# Tuning a minibinder against a phage terminase

The surface this binder covers has two parts: an exposed, largely hydrophobic strand near the target's C-terminus, and a neighboring patch where helical residues mix greasy and charged side chains. The target is a phage terminase from Gammaproteobacteria, possibly just one domain of it.

Target sequence: MPHKFKAYIAGFGSGKTWVGCGGICKGIWEHPSINQGYFAPTYPQIRDIFYPTVEEVAADWGLNVKINEGNKEVHFYYGRQYRGTTICRSMEKPQTIVGFKIGNALVDELDILPKEKARTAWRKIIARMRYKIDGLRNGIDVTTTPEGFKICLRAVC

Starting binder, 63 residues: MKLILKFPASDWTVDKIDKNGKAKLTDKMIKYLSDNFGISEDKLRKAIAIQDKDGNFTVTIYQ

Folding the sequences together gives this model.
């Protein structure tokens, strides 16, 4: 019941974010030794959509989160046990997509950016995908809706 | 890098679907993917989209 109801809520405007947050939480359980990335066009989308969404989804997965807004990080816990971090960056400022390593990434709404900025952000996100761990395929999950239908892309680096 | 794309059948995404569930990407789809992800247009033109049982297409690109 809660899972179905939450899927309906997330399916409006932020439905991609809700499903993507499930993938983030799956990664936290499967590979706690890696950082993950979340990328949206603007920081208000991270603050106003991703942070509340991931907190709610994490609870469904038996996790709680602590959001460090200053560092733009979401820290995941099982009880008091730290499980992992999602590093958040806005793609309108692609110059900030530097200096960290991630193993999986979620990219929201890439197609609303001007194409040069979208490409710059995309290249920089790929450059951050640098973990080498057995059983981990470095990957970027993107969902876009260019004509009201969904395109899902996974880049395996 | 391996790119796996999944998307629905539509006049915007694929050209004529053959009897084996295979299709080519439309020029609109190719331009969109090239513009947003920098995927080679030549590789996209050569790519074959394969339809699954739900009617969605999958394309795999190596670049």
């Amino acid at each position: 019941m809660p899972h179905k109801f939450k899927a309906y809520i997330a399916g409006f405007g932020s439905g991609k974010t809700w499903v993507g947050c499930g993938g983030i939480c799956k990664g936290i359980w499967e590979h706690p030794s890696i950082n993950q990335g979340y990328f949206a066009p603007t920081y208000p989308q991270i603050r106003d959509i991703f942070y509340p969404t991931v907190e709610e989804v994490a609870a469904d997965w038996g996790l709680n989160v602590k959001i460090n807004e200053g560092n733009k990080e979401v820290h995941f816990y099982y009880g008091r046990q730290y499980r992992g971090t999602t590093i958040c960056r806005s793609m309108e400022k692609p110059q900030t997509i530097v200096g960290f390593k991630i193993g999986n990434a979620l990219v929201d709404e890439l197609d609303i950016l001007p194409k040069e900025k979208a490409r710059t952000a995309w290249r920089k996100i790929i450059a951050r995908m640098r973990y080498k761990i057995d059983g981990l395929r470095n990957g970027i999950d993107v969902t876009t809706t260019p004509e009201g239908f969904k395109i899902c892309l996974r880049a395996v680096c | 890098m391996k790119l796996i794309l999944k998307f629905p059948a539509s006049d915007w995404t694929v050209d004529k679907i053959d009897k084996n569930g295979k299709a080519k990407l439309t020029d609109k789809m190719i331009k969109y993917l090239s513009d947003n992800f920098g995927i080679s247009e030549d590789k996209l033109r050569k790519a074959i989209a394969i339809q699954d049982k739900d009617g969605n297409f999958t394309v795999t690109i190596y670049q």

The binder's first strand pairs with the target's strand, while its first helix covers the patch alongside. All structures and outcomes here are computed predictions about the interface, not measurements. Each round mutates the baseline, the best design so far. Residues belong to the binder unless marked as the target's.

## Round 1: K2E+F37V

K2 makes a backbone hydrogen bond with target V156. F37, on the helix, nestles among target L110, W122, V142 and L153. Does K2E+F37V make the binder stick better?

Prediction: No, binding is far worse. No reliable pose emerges. Valine may leave that hydrophobic pocket underfilled, though the charge reversal could also contribute.

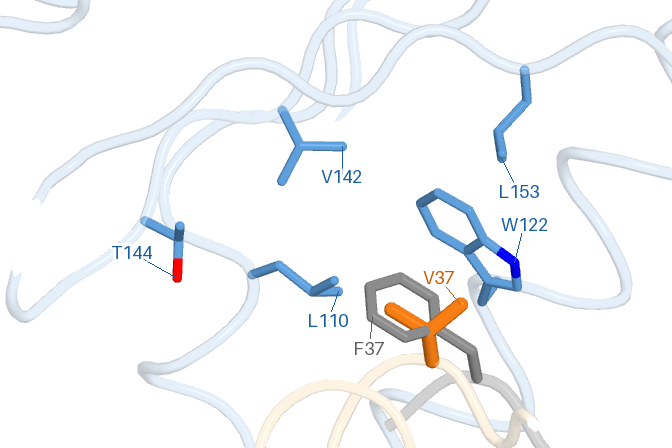
F37V beside target L110, W122, V142 and L153, with the old side chain gray, the new one orange and target residues blue. Each close-up shows one of several predicted models, with close polar atoms joined by dashes; the text goes by what most predictions agree on, which may be fewer bonds.

## Round 2: L5F+P8I

On the first strand, L5 rests against target L153 and P8 against target F149. Is the effect of L5F+P8I on affinity positive, negative or null?

Prediction: Negative. The binder's placement becomes uncertain. Both replacements are hydrophobic, so shape may matter more here than greasiness alone.

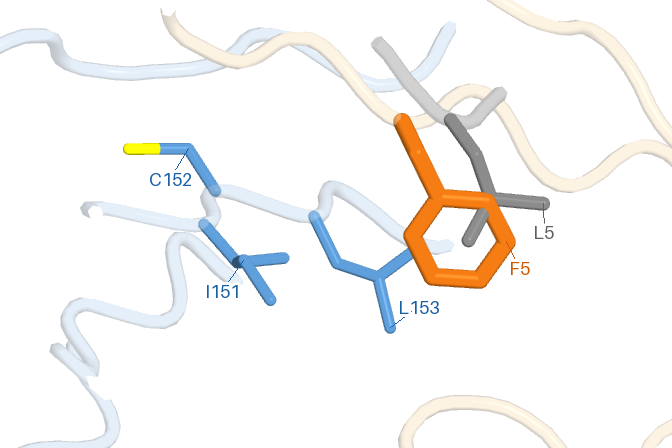
L5F with target I151, C152 and L153.

## Round 3: I4E+T13S

I4 pairs through its backbone with target R154, and T13 touches target F149 from a loop. Does I4E+T13S hurt binding?

Prediction: Yes, badly, and no dependable pose remains. Glutamate might seem a good partner for arginine, but it favors strands less than isoleucine does. Serine also gives up a methyl group that may help cover target F149.

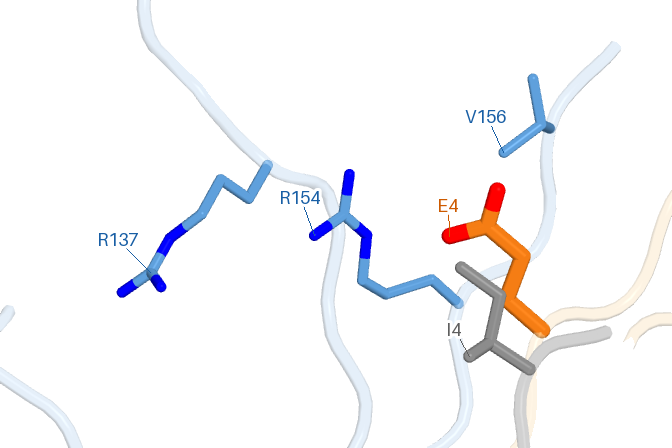
I4E with target R137, R154 and V156.

## Round 4: F37D+G38S

F37 fills the hydrophobic pocket, while neighboring G38 only grazes target R119. Does F37D+G38S tighten binding?

Prediction: No, it weakens it greatly. The complex cannot be modelled with confidence. Burying aspartate among nonpolar side chains is a likely cost, though losing glycine's flexibility may matter too.

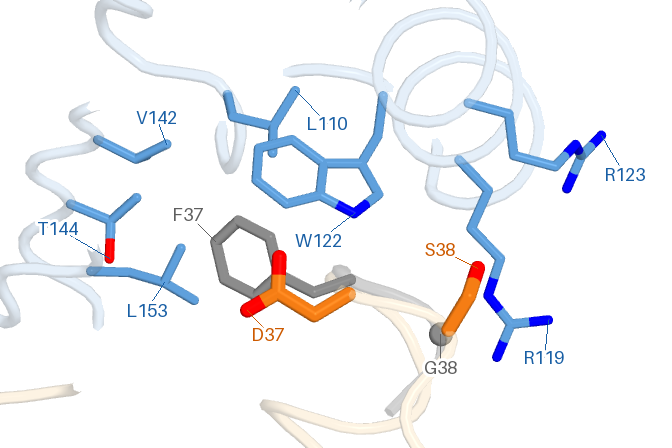
F37D+G38S laid onto the earlier design's pose, near target L110, R119, W122 and L153.

## Round 5: L3Y+N36R

L3 sits against target A155. N36, on the helix, makes only glancing contact with target L110, D111 and R119. Which way does L3Y+N36R move affinity, if at all?

Prediction: Strongly upward. Y3 covers target L153 as well as A155. R36 hydrogen-bonds to the backbone of target L110 and L113 and lies against D111 and K115. Y32 also settles against target T144. Both larger side chains seem to reach underused surface, so neither can take sole credit. This becomes the baseline.

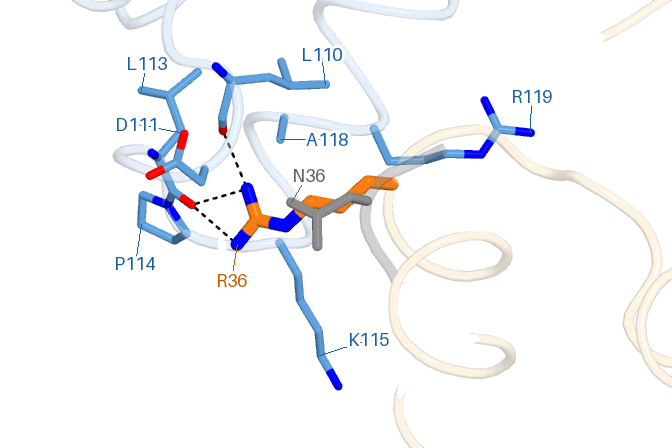
N36R with target L110, D111, L113 and K115.

## Round 6: I4V+R36D

I4 holds its backbone pairing with target R154, and R36 reaches the backbone of target L110 and L113. Is I4V+R36D harmful to binding?

Prediction: Yes, binding is weaker. V4 preserves the pairing, and D36 forms a salt bridge with target K115, but arginine's hydrogen bonds and packing disappear. A short side chain's salt bridge seems a poor trade for that reach.

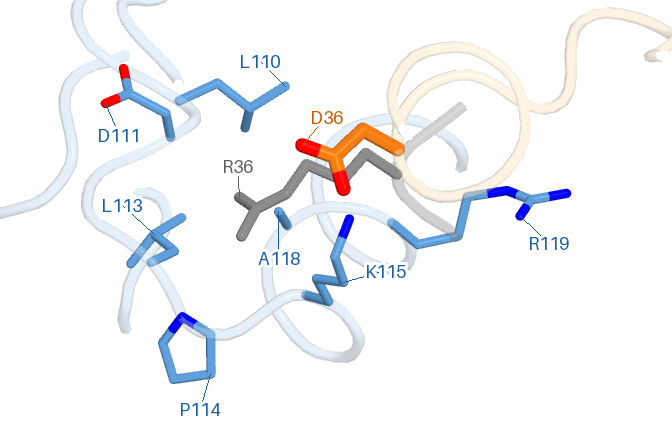
R36D with target L110, D111, L113 and K115.

## Round 7: Y32F+I39F

Y32 hydrogen-bonds to target T144 and lies against T144, P146 and I151. I39, in a loop, just brushes target L153. Does Y32F+I39F improve the grip?

Prediction: No, binding is much worse. With no trustworthy pose, this pair cannot separate the missing hydroxyl from the added bulk at position 39.

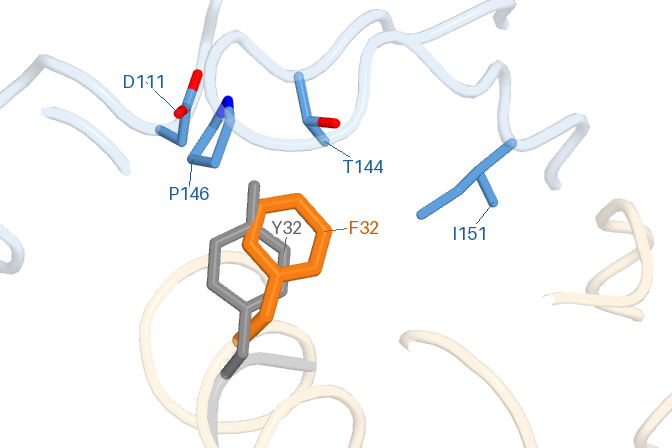
Y32F with target D111, T144, P146 and I151.

## Round 8: M1R+F7W

M1 lies against target I126 and C157, and F7 against target I151. Is M1R+F7W a gain, a loss or neutral for affinity?

Prediction: A large loss. R1 keeps only faint contacts. W7 adds target F149, but Y32 leaves target I151 and F37 loses a backbone hydrogen bond with target W122. Arginine probably suits the nonpolar spot poorly, and tryptophan may nudge the helix aside.

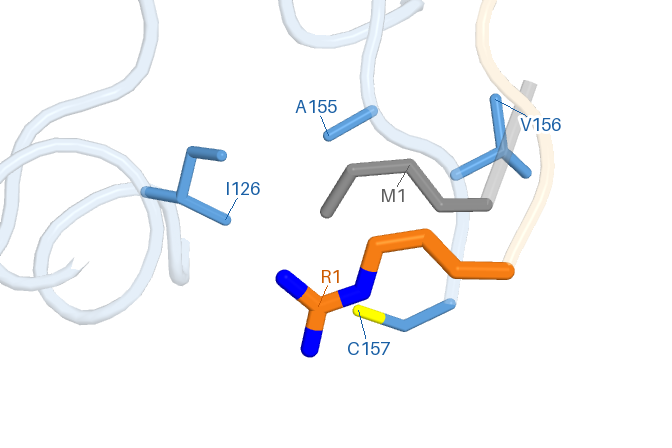
M1R with target I126, A155, V156 and C157.

## Round 9: S10M+Y32F

Loop residue S10 scarcely meets target F149, while Y32 offers its hydroxyl to target T144. Does binding suffer with S10M+Y32F?

Prediction: Yes, severely. M10 contacts target F149, F32 lies against target D111, T144 and P146, and K28 gains a salt bridge with target E147. Position 32 loses its hydrogen bond and its contact with target I151, and R36 loses its bond to target L110. These shifts do not clearly explain so large a drop.

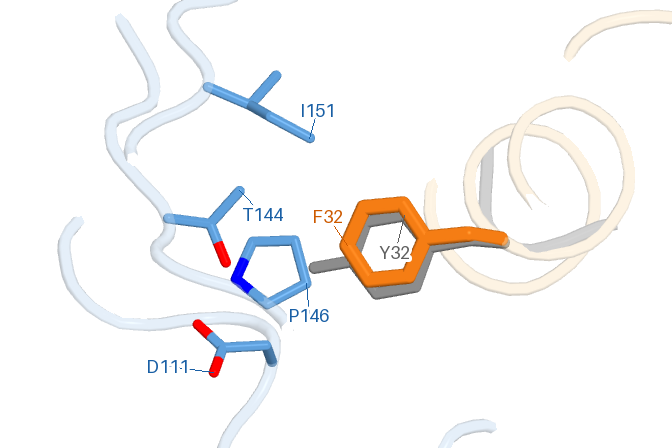
Y32F among target D111, T144, P146 and I151.

## Round 10: R36N+F37W

R36 bonds to the backbone of target L110 and L113, and F37 occupies the pocket lined by target W122. Does R36N+F37W strengthen binding?

Prediction: No, it is far weaker. No convincing pose is found. Asparagine made little contact in the starting design, and tryptophan may be too bulky for the pocket.

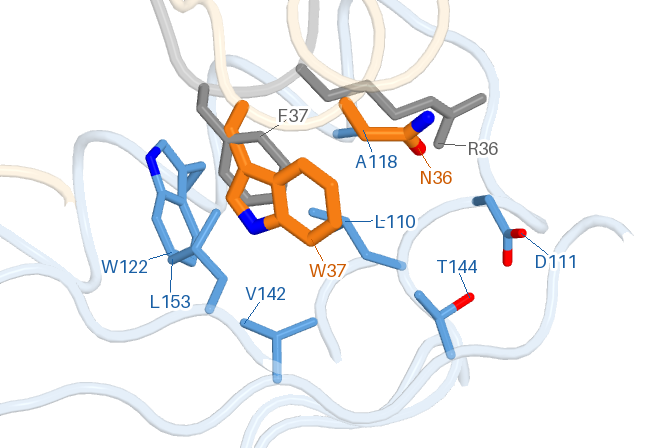
F37W+R36N with target L110, D111, W122 and L153.

## Round 11: P8E+F37W

P8 leans on target F149, and F37 sits among target L110, W122, V142 and L153. Is the effect of P8E+F37W positive, negative or null?

Prediction: Strongly negative. W37 keeps the pocket contacts, and E8 adds hydrogen bonds to the backbone of target K150. However, W12 leaves target P146, M29 leaves target I151, and Y32 loses its bond to target T144. Either mutation may win its local fit by unsettling its neighbors.

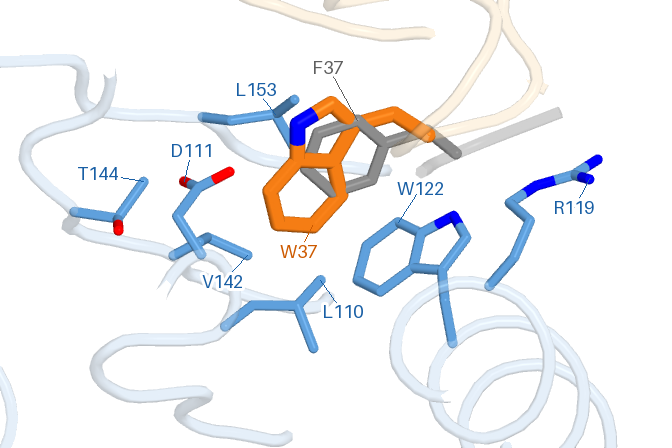
F37W with target L110, W122, V142 and L153.

## Round 12: Y3K+F7V

Y3 covers target L153 and A155, and F7 covers target I151. Does Y3K+F7V damage binding?

Prediction: Yes, heavily. The binder no longer has a well-defined position. Removing both rings probably strips too much hydrophobic cover from the target's strand.

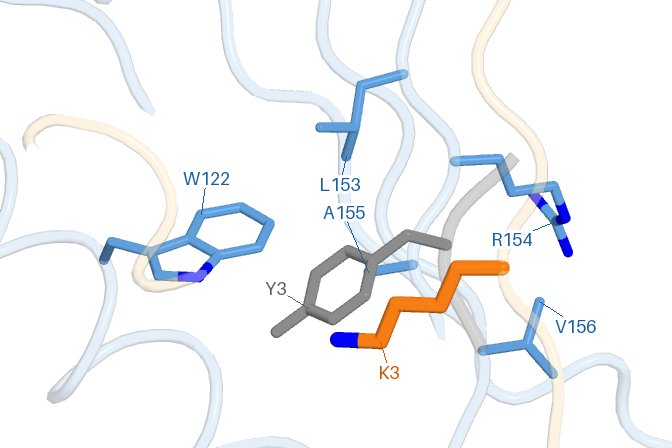
Y3K laid onto the earlier design's pose, near target W122, L153 and A155.

## Round 13: Y3F+F37R

Y3 lies over target L153 and A155, and F37 fills the nearby pocket. Does Y3F+F37R help the binder hold on?

Prediction: No, binding falls sharply. The modelled placement is unreliable. Y3F removes only a hydroxyl, so the likelier cause is arginine's charge in a nonpolar pocket.

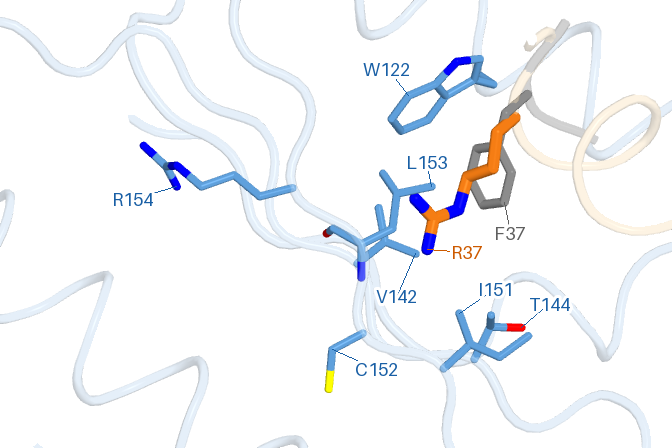
F37R laid onto the earlier design's pose, near target W122, V142 and L153.

## Round 14: L5I+Y32F

L5 touches target L153. Y32 hydrogen-bonds to target T144 and rests on P146 and I151. Does L5I+Y32F raise affinity, lower it or leave it alone?

Prediction: It raises it. I5 keeps target L153, and F32 contacts target D111, T144, P146 and I151. R36 trades its hydrogen bond to target L110 for packing. Isoleucine's preference for strands may help.

The hydroxyl at position 32 appears dispensable here, suggesting that the losses in rounds 7 and 9 depended on I39F and S10M, although Y32F is never tested alone. This becomes the baseline.

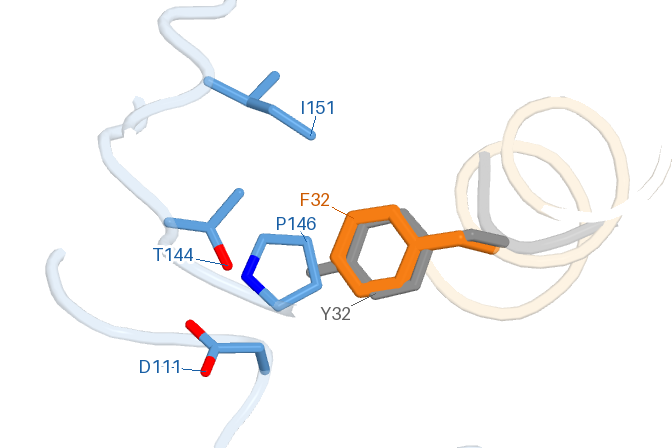
Y32F next to target D111, T144, P146 and I151.

## Round 15: K6T+W12E

K6 pairs through its backbone with target C152, and W12 spreads over target P146, E147 and F149. Does K6T+W12E hurt binding?

Prediction: Yes, it does. T6 keeps the pairing and adds contact with target F12, but E12 only skims target F149. P8 also slips off target F149, and M29 off target I151. Replacing a broad ring with an acid near target E147 is the likelier cost.

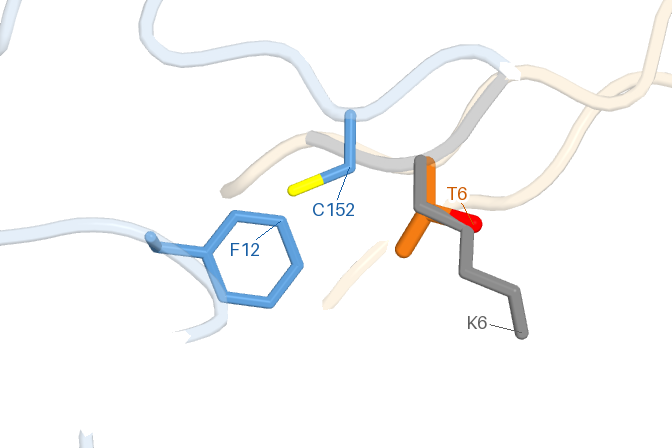
K6T with target F12 and C152.

## Round 16: R36Y+V59A

R36 lies along target L110, K115 and A118 and bonds to the backbone of target L113. V59 has no consistent target contact. Does R36Y+V59A make the binder stick better?

Prediction: No, binding stays roughly where it was. Y36 retains those contacts and adds target D111, while A59 remains out of steady contact. Reach and hydrogen bonding seem to matter more at position 36 than positive charge. The baseline keeps R36 and V59.

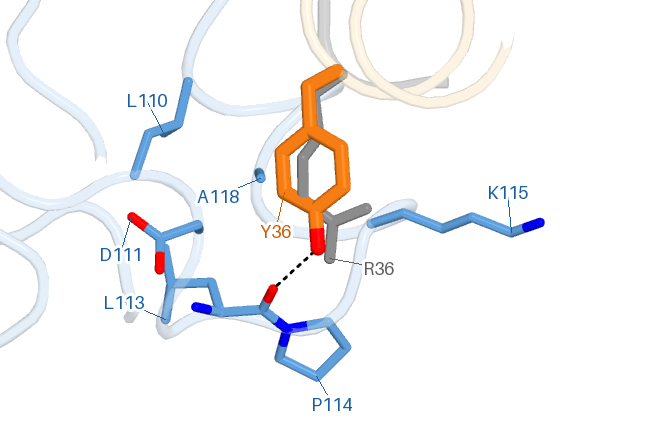
R36Y with target L110, D111, L113, K115 and A118.

## Round 17: P8A+F32L

P8 rests on target F149, and F32 spans target D111, T144, P146 and I151. What does P8A+F32L do to affinity?

Prediction: It lowers it. A8 only grazes target K150, and L32 retains just target P146. F7 also loses target I151, and W12 loses target P146. The smaller side chains probably leave this surface loosely covered.

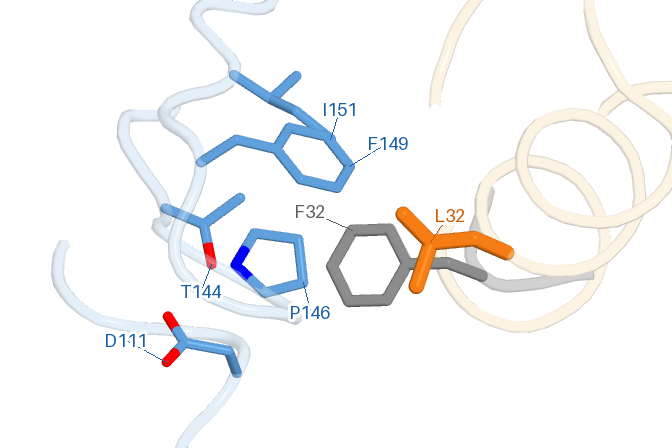
F32L with target D111, T144, P146, F149 and I151.

## The final design

The best design comes from round 14 and carries L3Y+L5I+Y32F+N36R. It has a confidently modelled interface and is predicted to bind far better than the start.

Final binder: MKYIIKFPASDWTVDKIDKNGKAKLTDKMIKFLSDRFGISEDKLRKAIAIQDKDGNFTVTIYQ

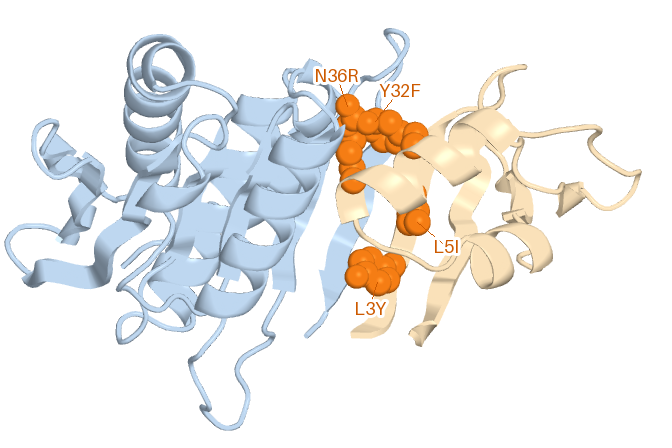
The final complex, with the target pale blue, the binder pale orange and side chains that differ from the start as orange spheres.

## What this target wants

Since mutations come in pairs, preferences at single positions are inferences. The predictions favor a strand whose positions 2, 4 and 6 pair with the backbone of target V156, R154 and C152. Between them go hydrophobic side chains: methionine at 1, tyrosine at 3, isoleucine at 5 and phenylalanine at 7. P8 and W12 then cover the target loop around F149.

On the helix, the predictions favor phenylalanine at 37, in the pocket formed by target L110, W122, V142 and L153. Every variant that replaces it, whether with something smaller, larger or charged, fares far worse. Position 32 suits an aromatic ring over target P146 and I151. Position 36 suits a long side chain, arginine or tyrosine, that packs against target K115 and hydrogen-bonds to the backbone of target L113.

The predictions argue against putting charges on the hydrophobic contacts, shrinking the rings, replacing P8, or shortening position 36 for the sake of a salt bridge. Extra bulk looks useful where it reaches open surface and leaves neighboring contacts intact.